Reading the interface of a minibinder against DNA topoisomerase I

The starting design is a 91-residue helical minibinder that sits against DNA topoisomerase I from Candidatus Bathyarchaeota, whose sequence here may be a single domain. Every structure and binding outcome below comes from computational prediction, and none has been measured.

Target sequence: MKCPICGREVLPGGNFCDRHSAAYRSLLEGFKKWGKAMKIGWREYLKALVDNPNTGQWVKEVARHLAEEKA

Starting design: MILVKNLFKPFKVIVEVIENLSKRVRKRLKRVVRKELRKTKKRFKGKKEISLKEAFDSYYELYKAMKKEFKSKKDRKEVDKLFVEFSPEEQ

Modelled complex:
Amino acid sequence: MKCPICGREVLPGGNFCDRHSAAYRSLLEGFKKWGKAMKIGWREYLKALVDNPNTGQWVKEVARHLAEEKA
Amino acid sequence: MILVKNLFKPFKVIVEVIENLSKRVRKRLKRVVRKELRKTKKRFKGKKEISLKEAFDSYYELYKAMKKEFKSKKDRKEVDKLFVEFSPEEQ
Repeated sequence: MKCPICGREVLPGGNFCDRHSAAYRSLLEGFKKWGKAMKIGWREYLKALVDNPNTGQWVKEVARHLAEEKA
Repeated sequence: MILVKNLFKPFKVIVEVIENLSKRVRKRLKRVVRKELRKTKKRFKGKKEISLKEAFDSYYELYKAMKKEFKSKKDRKEVDKLFVEFSPEEQ
């Protein structure tokens, strides 16, 4: 199976390659810390990260991918 | 747009997460958080709402202030654990 973001092999049992899987975990952890505390929704959090120039590249790529998926 | 009072809540969350870091870095990081919170409260004094961009810019400033406290890669990586969403340095 191929990572939908970069085309590299997905991790066993995962949806992304190793780099994007790590970024996805970081994204979830950040939402728990920041998004819930600020009382913003998941979609708002994703958009804010995509639009922020300081978001890490791997995290931004995952956030963009998730924001483009149908809810 | 978010309420300014909600901007300050992650500063409290960060203080709690700092307790999970090594004892060597805790006291300095807590001091930085308190200092940056004071600055942020002064910056947005009189405002009720701010944009999400302004909120994340403030968190990025906190991240930079924390990184500045340490020279060693080990200690600087402790800070990166608190701010996994920023900077390519997180990888």

The binder's first helix lies along target W34, A37 and M38. Its third helix brings L52, F56, Y59 and Y60 to a surface formed by target M38, I40, Y45, A48 and N54. The loop after its fourth helix runs past target S26 and W58, with binder E85 hydrogen bonding to target W34, Y45 and G56. Each candidate makes substitutions in the working design, the best binder so far, and is compared with it.

Does the F56R variant enhance binding to the target?

Prediction: No, it greatly reduces binding. Binder F56, in the third helix, rests against target M38, Y45 and A48. With arginine there, the binder cannot be placed reliably. A likely reason is that this largely nonpolar patch offers little to compensate for burying a charge. The substitution is dropped.

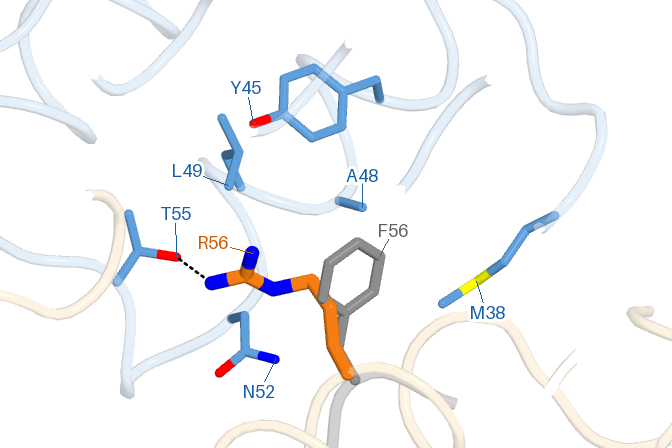
F56R is shown with the old side chain in gray, the new one in orange, and target residues including M38, Y45 and A48 in blue. The close-ups each come from a single predicted structure, whose polar contacts are dashed; the text follows the consensus of the predictions, so the two can differ.

After L52E, does the binder attach to the target better than before?

Prediction: No, it attaches less well. Binder L52, a turn earlier in the same helix, lies against target I40 and A48. Glutamate probably suits these hydrophobic neighbours poorly, although the modelled complex is too uncertain to show its contacts. L52 stays.

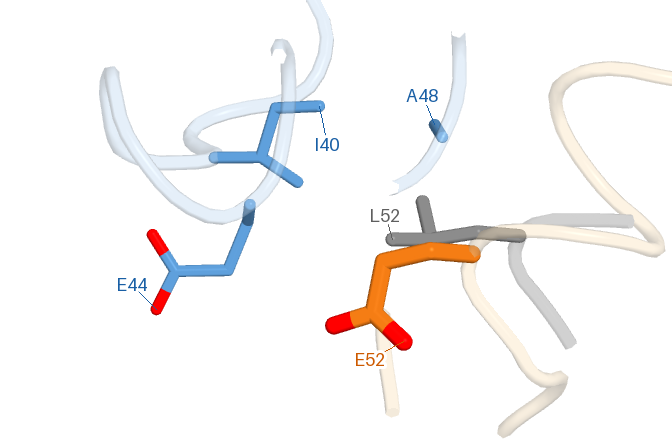
L52E is shown beside target I40, E44 and A48.

How would binding shift if the binder took on F56M/F86T?

Prediction: It would likely weaken sharply. Binder F56 sits against target M38, Y45 and A48, while F86, in the terminal loop, only grazes target N54, T55 and G56. No dependable arrangement emerges once both rings are replaced. Lost aromatic surface may be responsible, but this pair does not separate the effects of the two substitutions. Neither is kept.

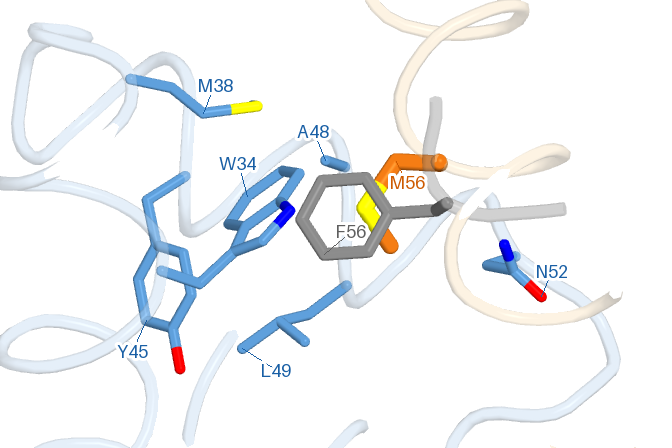
F56M is shown among target W34, M38, Y45, A48, L49 and N52.

What happens to affinity when V17W/F83E is introduced into the binder?

Prediction: Affinity falls steeply. Binder V17, in the first helix, just reaches target K33, and the loop residue F83 leans on target W34. The candidate's position on the target is uncertain. Tryptophan could crowd the helix's edge, glutamate could be a poor partner for the target's indole ring, or both. The starting design remains the working design.

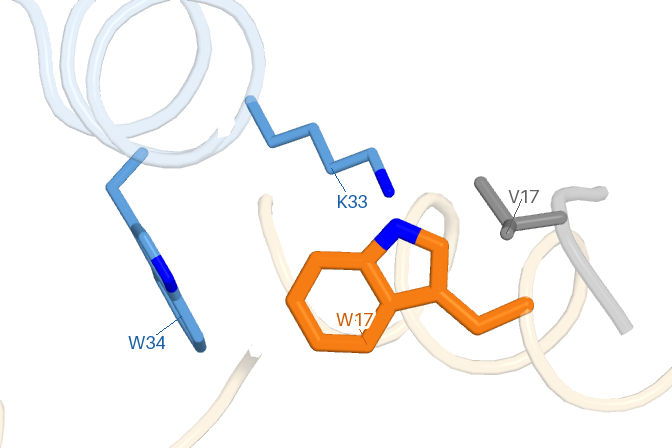
V17W is shown near target K33 and W34.

Does the K9Q variant enhance binding to the target?

Prediction: No, binding is essentially unaltered. Binder K9, in the first helix, touches target A37 and lies near the like charge of target K39. Glutamine removes that charge pairing and keeps the A37 contact, while binder F83 loses its contact with target W34. The repulsion may be minor, or its relief may be offset by that loss. K9 stays.

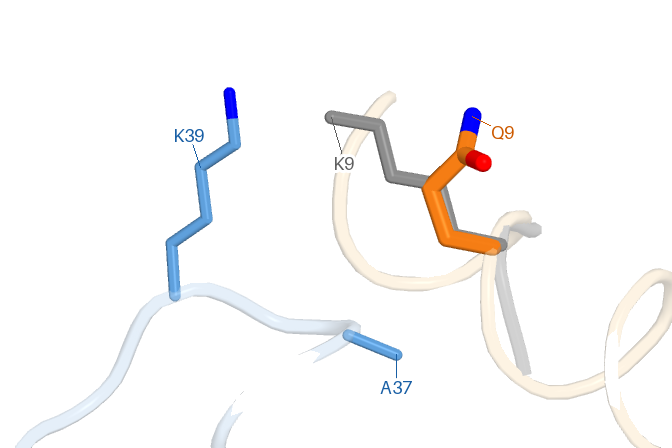
K9Q is shown with target A37 and K39.

After K81D, does the binder attach better than before?

Prediction: No, about as before. Binder K81, in the fourth helix, makes a backbone hydrogen bond to target K33, whereas aspartate only brushes that residue. Reversing the charge creates no salt bridge, which suggests that this side chain contributes little. The working design is unchanged.

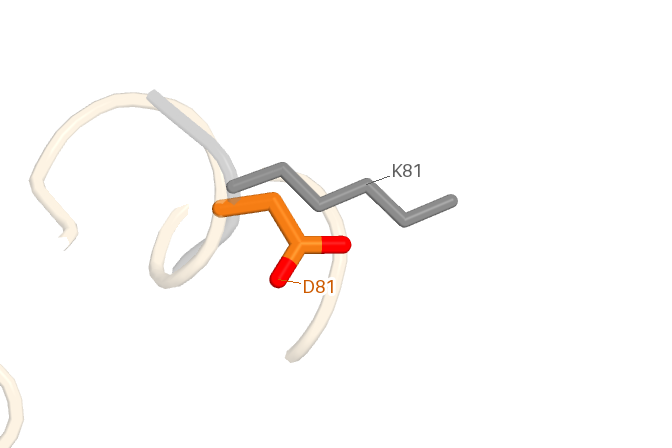
K81D is shown with no target residue close enough to be drawn.

How would binding shift if the binder took on Y59F?

Prediction: It would probably not shift. Binder Y59, in the third helix, rests on target M38, and phenylalanine does the same. The ring appears sufficient for this contact without the hydroxyl group. Tyrosine is retained.

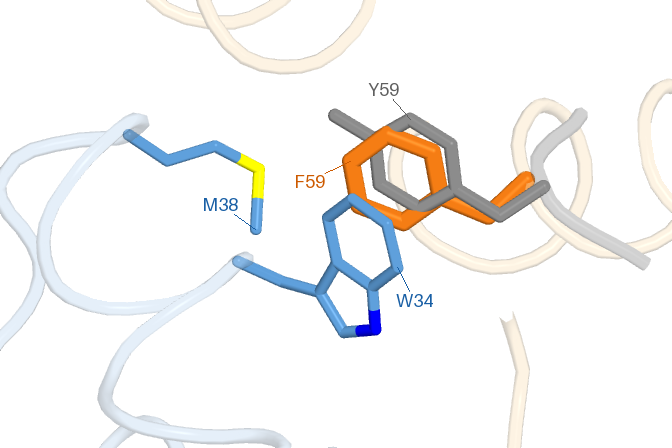
Y59F is shown beside target W34 and M38.

What happens to affinity when E90N is introduced?

Prediction: Affinity rises. Binder E90, near the end of the terminal loop, has no consistent partner. Asparagine hydrogen bonds to target S26 and lies against target V59, and its backbone pairs with the backbone of target Q57 and W58. Binder V84 also gains contact with target E29. The shorter, neutral amide seems to let the tail settle onto the target. E90N enters the working design.

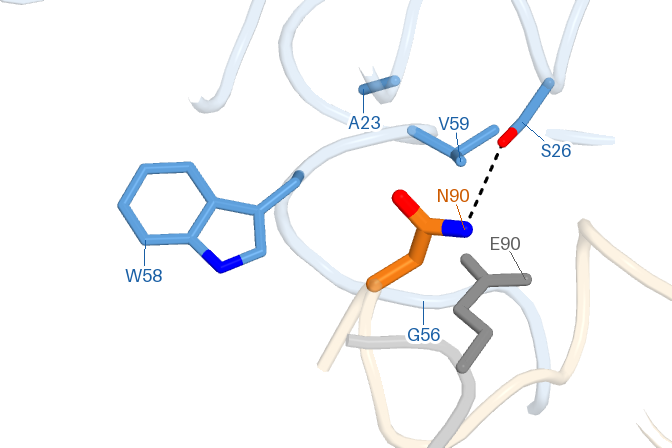
E90N is shown with the old binder laid onto the new pose, near target A23, S26, G56, W58 and V59.

Does F56M on its own enhance binding of this working design?

Prediction: No, it reduces binding. Binder F56 now nestles among target W34, M38, Y45, A48 and L49. Methionine makes only glancing contact with target M38, A48, L49 and N52. It is still hydrophobic, but in this setting its slender chain apparently fills the space less well than the ring. The candidate is set aside.

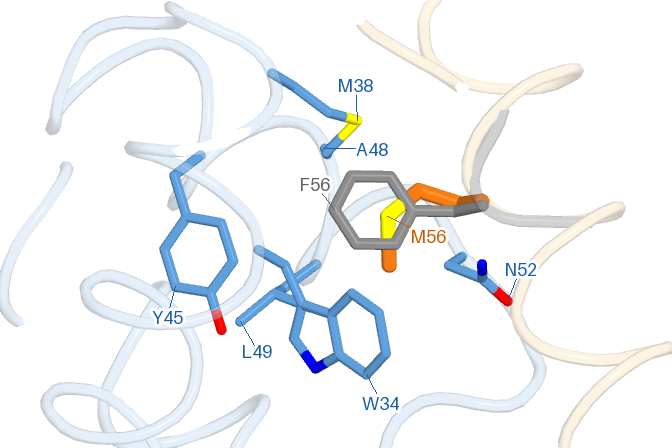
F56M is shown against target W34, M38, Y45, A48, L49 and N52.

After P10L, does the binder attach better than before?

Prediction: Yes, it attaches far better. Binder P10, in the first helix, meets target W34, A37 and M38. Leucine keeps these contacts and reaches target K33 too. Binder K9 gains a hydrogen bond to the backbone of target K36, and binder V13 comes against that same residue. Meanwhile, binder I14 leaves target W34, and binder F56 and Y59 leave target M38.

Leucine offers more nonpolar surface and restores the backbone NH that proline lacks, so both a closer fit and a more regular helix may contribute. P10L joins E90N in the working design.

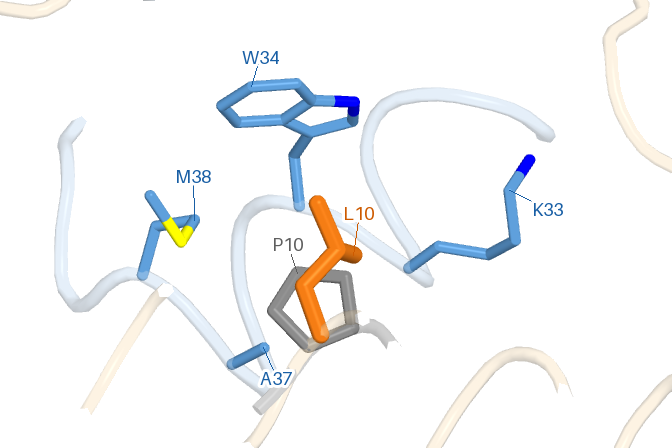
P10L is shown with target K33, W34, A37 and M38.

How would binding shift if the binder took on R43K/E85G?

Prediction: It would likely weaken greatly. Binder position 43, in the second helix, has no lasting target contact with either side chain. In the loop, binder E85 hydrogen bonds to target Y45, lies along target Y45 and L49, and pairs backbones with target G56. Glycine only skims target S26, L49 and V59. Binder F86 gains contact with target W34, but binder K9 loses its bond to target K36, and binder V13 parts from target K33 and K36.

E85G is the likelier cause, since it removes a side chain and may loosen the loop, though it is not tested alone. Neither substitution is kept.

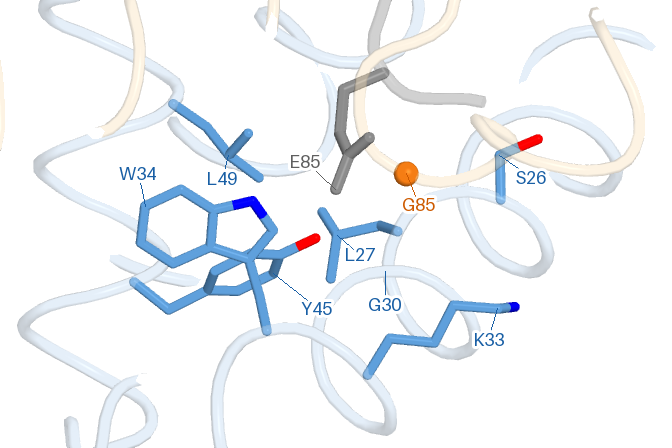
E85G is shown with target residues including S26, W34, Y45 and L49.

What happens to affinity when Y59W is introduced?

Prediction: Affinity falls. Binder Y59 now touches target K33 and W34, and tryptophan keeps only W34. The hydrogen bond from binder K9 to target K36 also goes, as do the contacts of binder V13 with target K33 and K36. Since phenylalanine is tolerated in the starting design, the larger ring may be nudging the first helix out of place. Y59 stays.

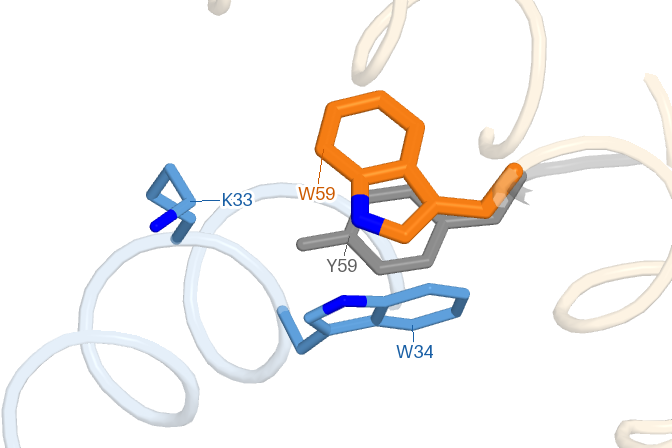
Y59W is shown beside target K33 and W34.

Does the L82Q variant enhance binding to the target?

Prediction: No, it reduces binding. Binder L82, in the fourth helix, makes a backbone hydrogen bond to target K33. Glutamine preserves it, so the local contact does not explain the result. Farther away, binder K9 and V13 again lose their links to target K36, and V13 also leaves target K33. Leucine may help hold the binder's own helices in position, and it is retained.

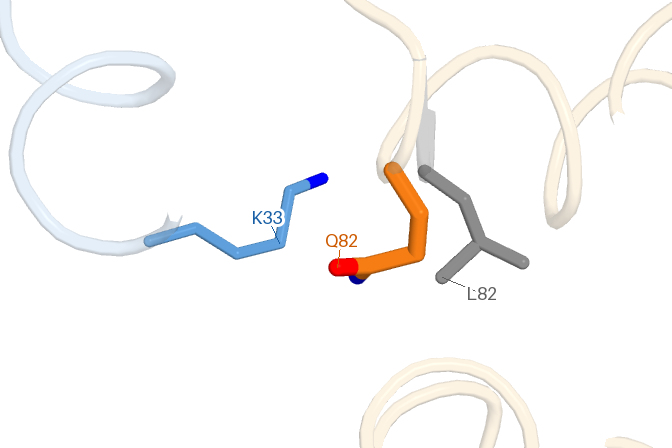
L82Q is shown near target K33.

After F56M/V84P, does the binder attach better than before?

Prediction: Yes, it attaches better. At binder position 56, methionine keeps the contacts with target W34, A48 and L49 and trades target Y45 for N52. In the loop, proline meets target S26 and E29 just as valine does. Binder I14 and V17 both gain contact with target K33.

Proline may stiffen the loop in a useful shape. However, V84P is not tested alone, and the unfavorable result for F56M alone comes from a design without P10L, so neither can take sole credit. Both enter the working design.

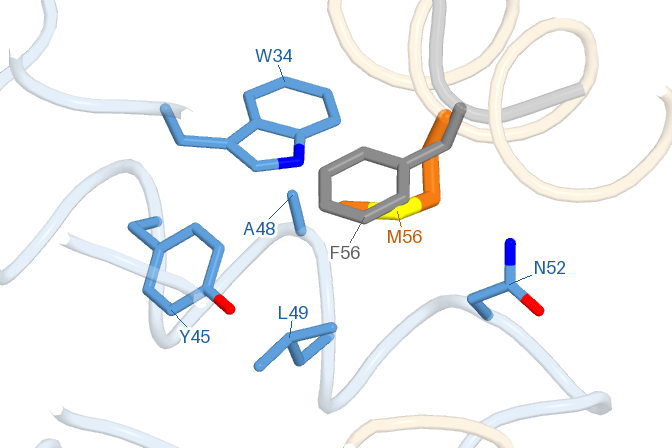
F56M is shown with target W34, Y45, A48, L49 and N52.

How would binding shift if the binder took on L82M?

Prediction: It would probably not shift. The backbone hydrogen bond from binder position 82 to target K33 persists. Binder Y59 loses its hydrogen bond and contact with target K33, and binder F86 leaves target T55, at no evident cost. Together with L82Q, this suggests that the position prefers a nonpolar side chain. The working design keeps leucine.

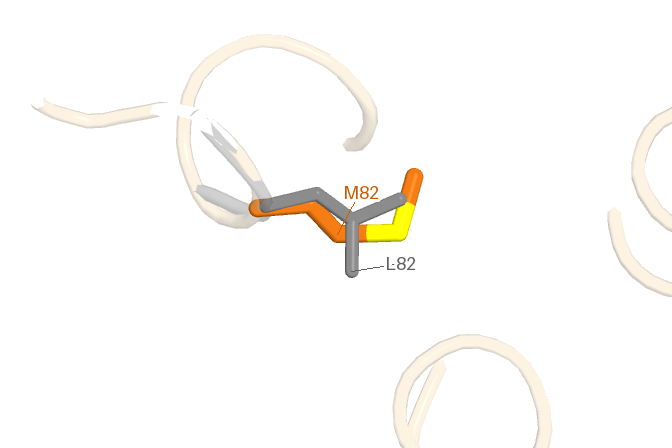
L82M is shown with no target residue near enough to appear.

What happens to affinity when L7V is introduced?

Prediction: Affinity holds steady. Binder L7, in the first helix, only brushes target M38, while valine sits more closely against it. Binder Y60 also gains a hydrogen bond to target N54. These added contacts bring no clear advantage, and L7V is not carried forward.

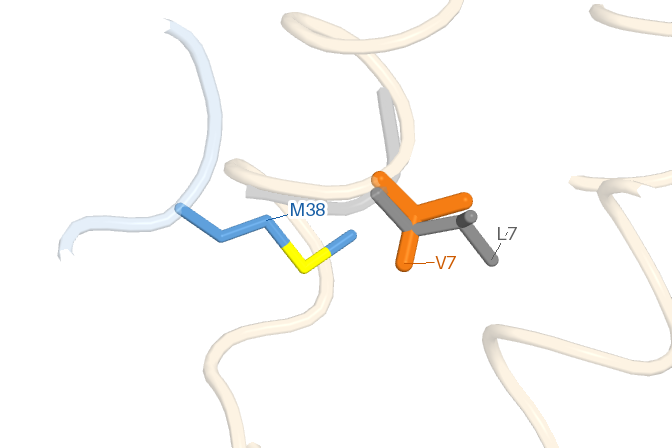
L7V is shown beside target M38.

The best design overall carries P10L/F56M/V84P/E90N. It is predicted to bind far better than the starting design, and its interface is modelled with confidence.

Final design: MILVKNLFKLFKVIVEVIENLSKRVRKRLKRVVRKELRKTKKRFKGKKEISLKEAMDSYYELYKAMKKEFKSKKDRKEVDKLFPEFSPENQ

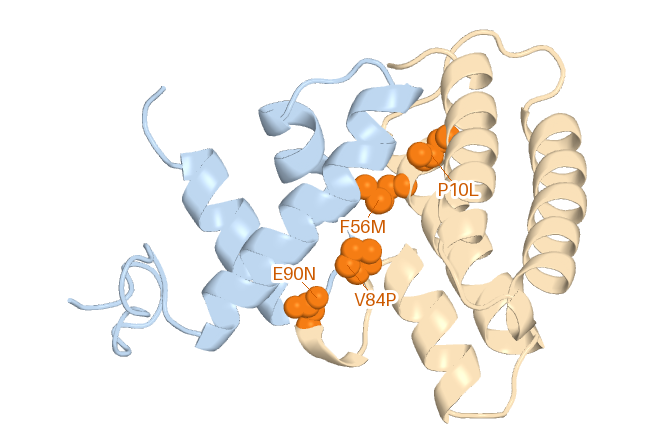
The whole final complex is shown with the target in pale blue, the binder in pale orange, and the side chains that differ from the start as orange spheres.

The predictions favor a binder that covers the target helix from K33 to M38. Leucine at binder position 10 suits the middle of this surface, with V13, I14 and V17 against target K33. Around it, binder N6 and K9 hydrogen bond to the target backbone, and binder E16 forms a salt bridge with target K36.

In the binder's third helix, they favor leucine at 52, a hydrophobic residue at 56 facing target W34, A48 and L49, and a ring the size of tyrosine or phenylalanine at 59. Methionine at 56 is favored only in the design that also has L10 and P84. In the fourth helix, binder position 82 does well with leucine or methionine. In the terminal loop, the favored arrangement has binder P84 beside target S26 and E29, binder E85 bonded to target Y45 and G56, and a neutral asparagine at 90 bonded to target S26, Q57 and W58.

The predictions argue against glutamate at binder position 52, arginine at 56, proline at 10, tryptophan at 59 and glutamine at 82. They also disfavor F56M/F86T, V17W/F83E and R43K/E85G, each judged as a pair.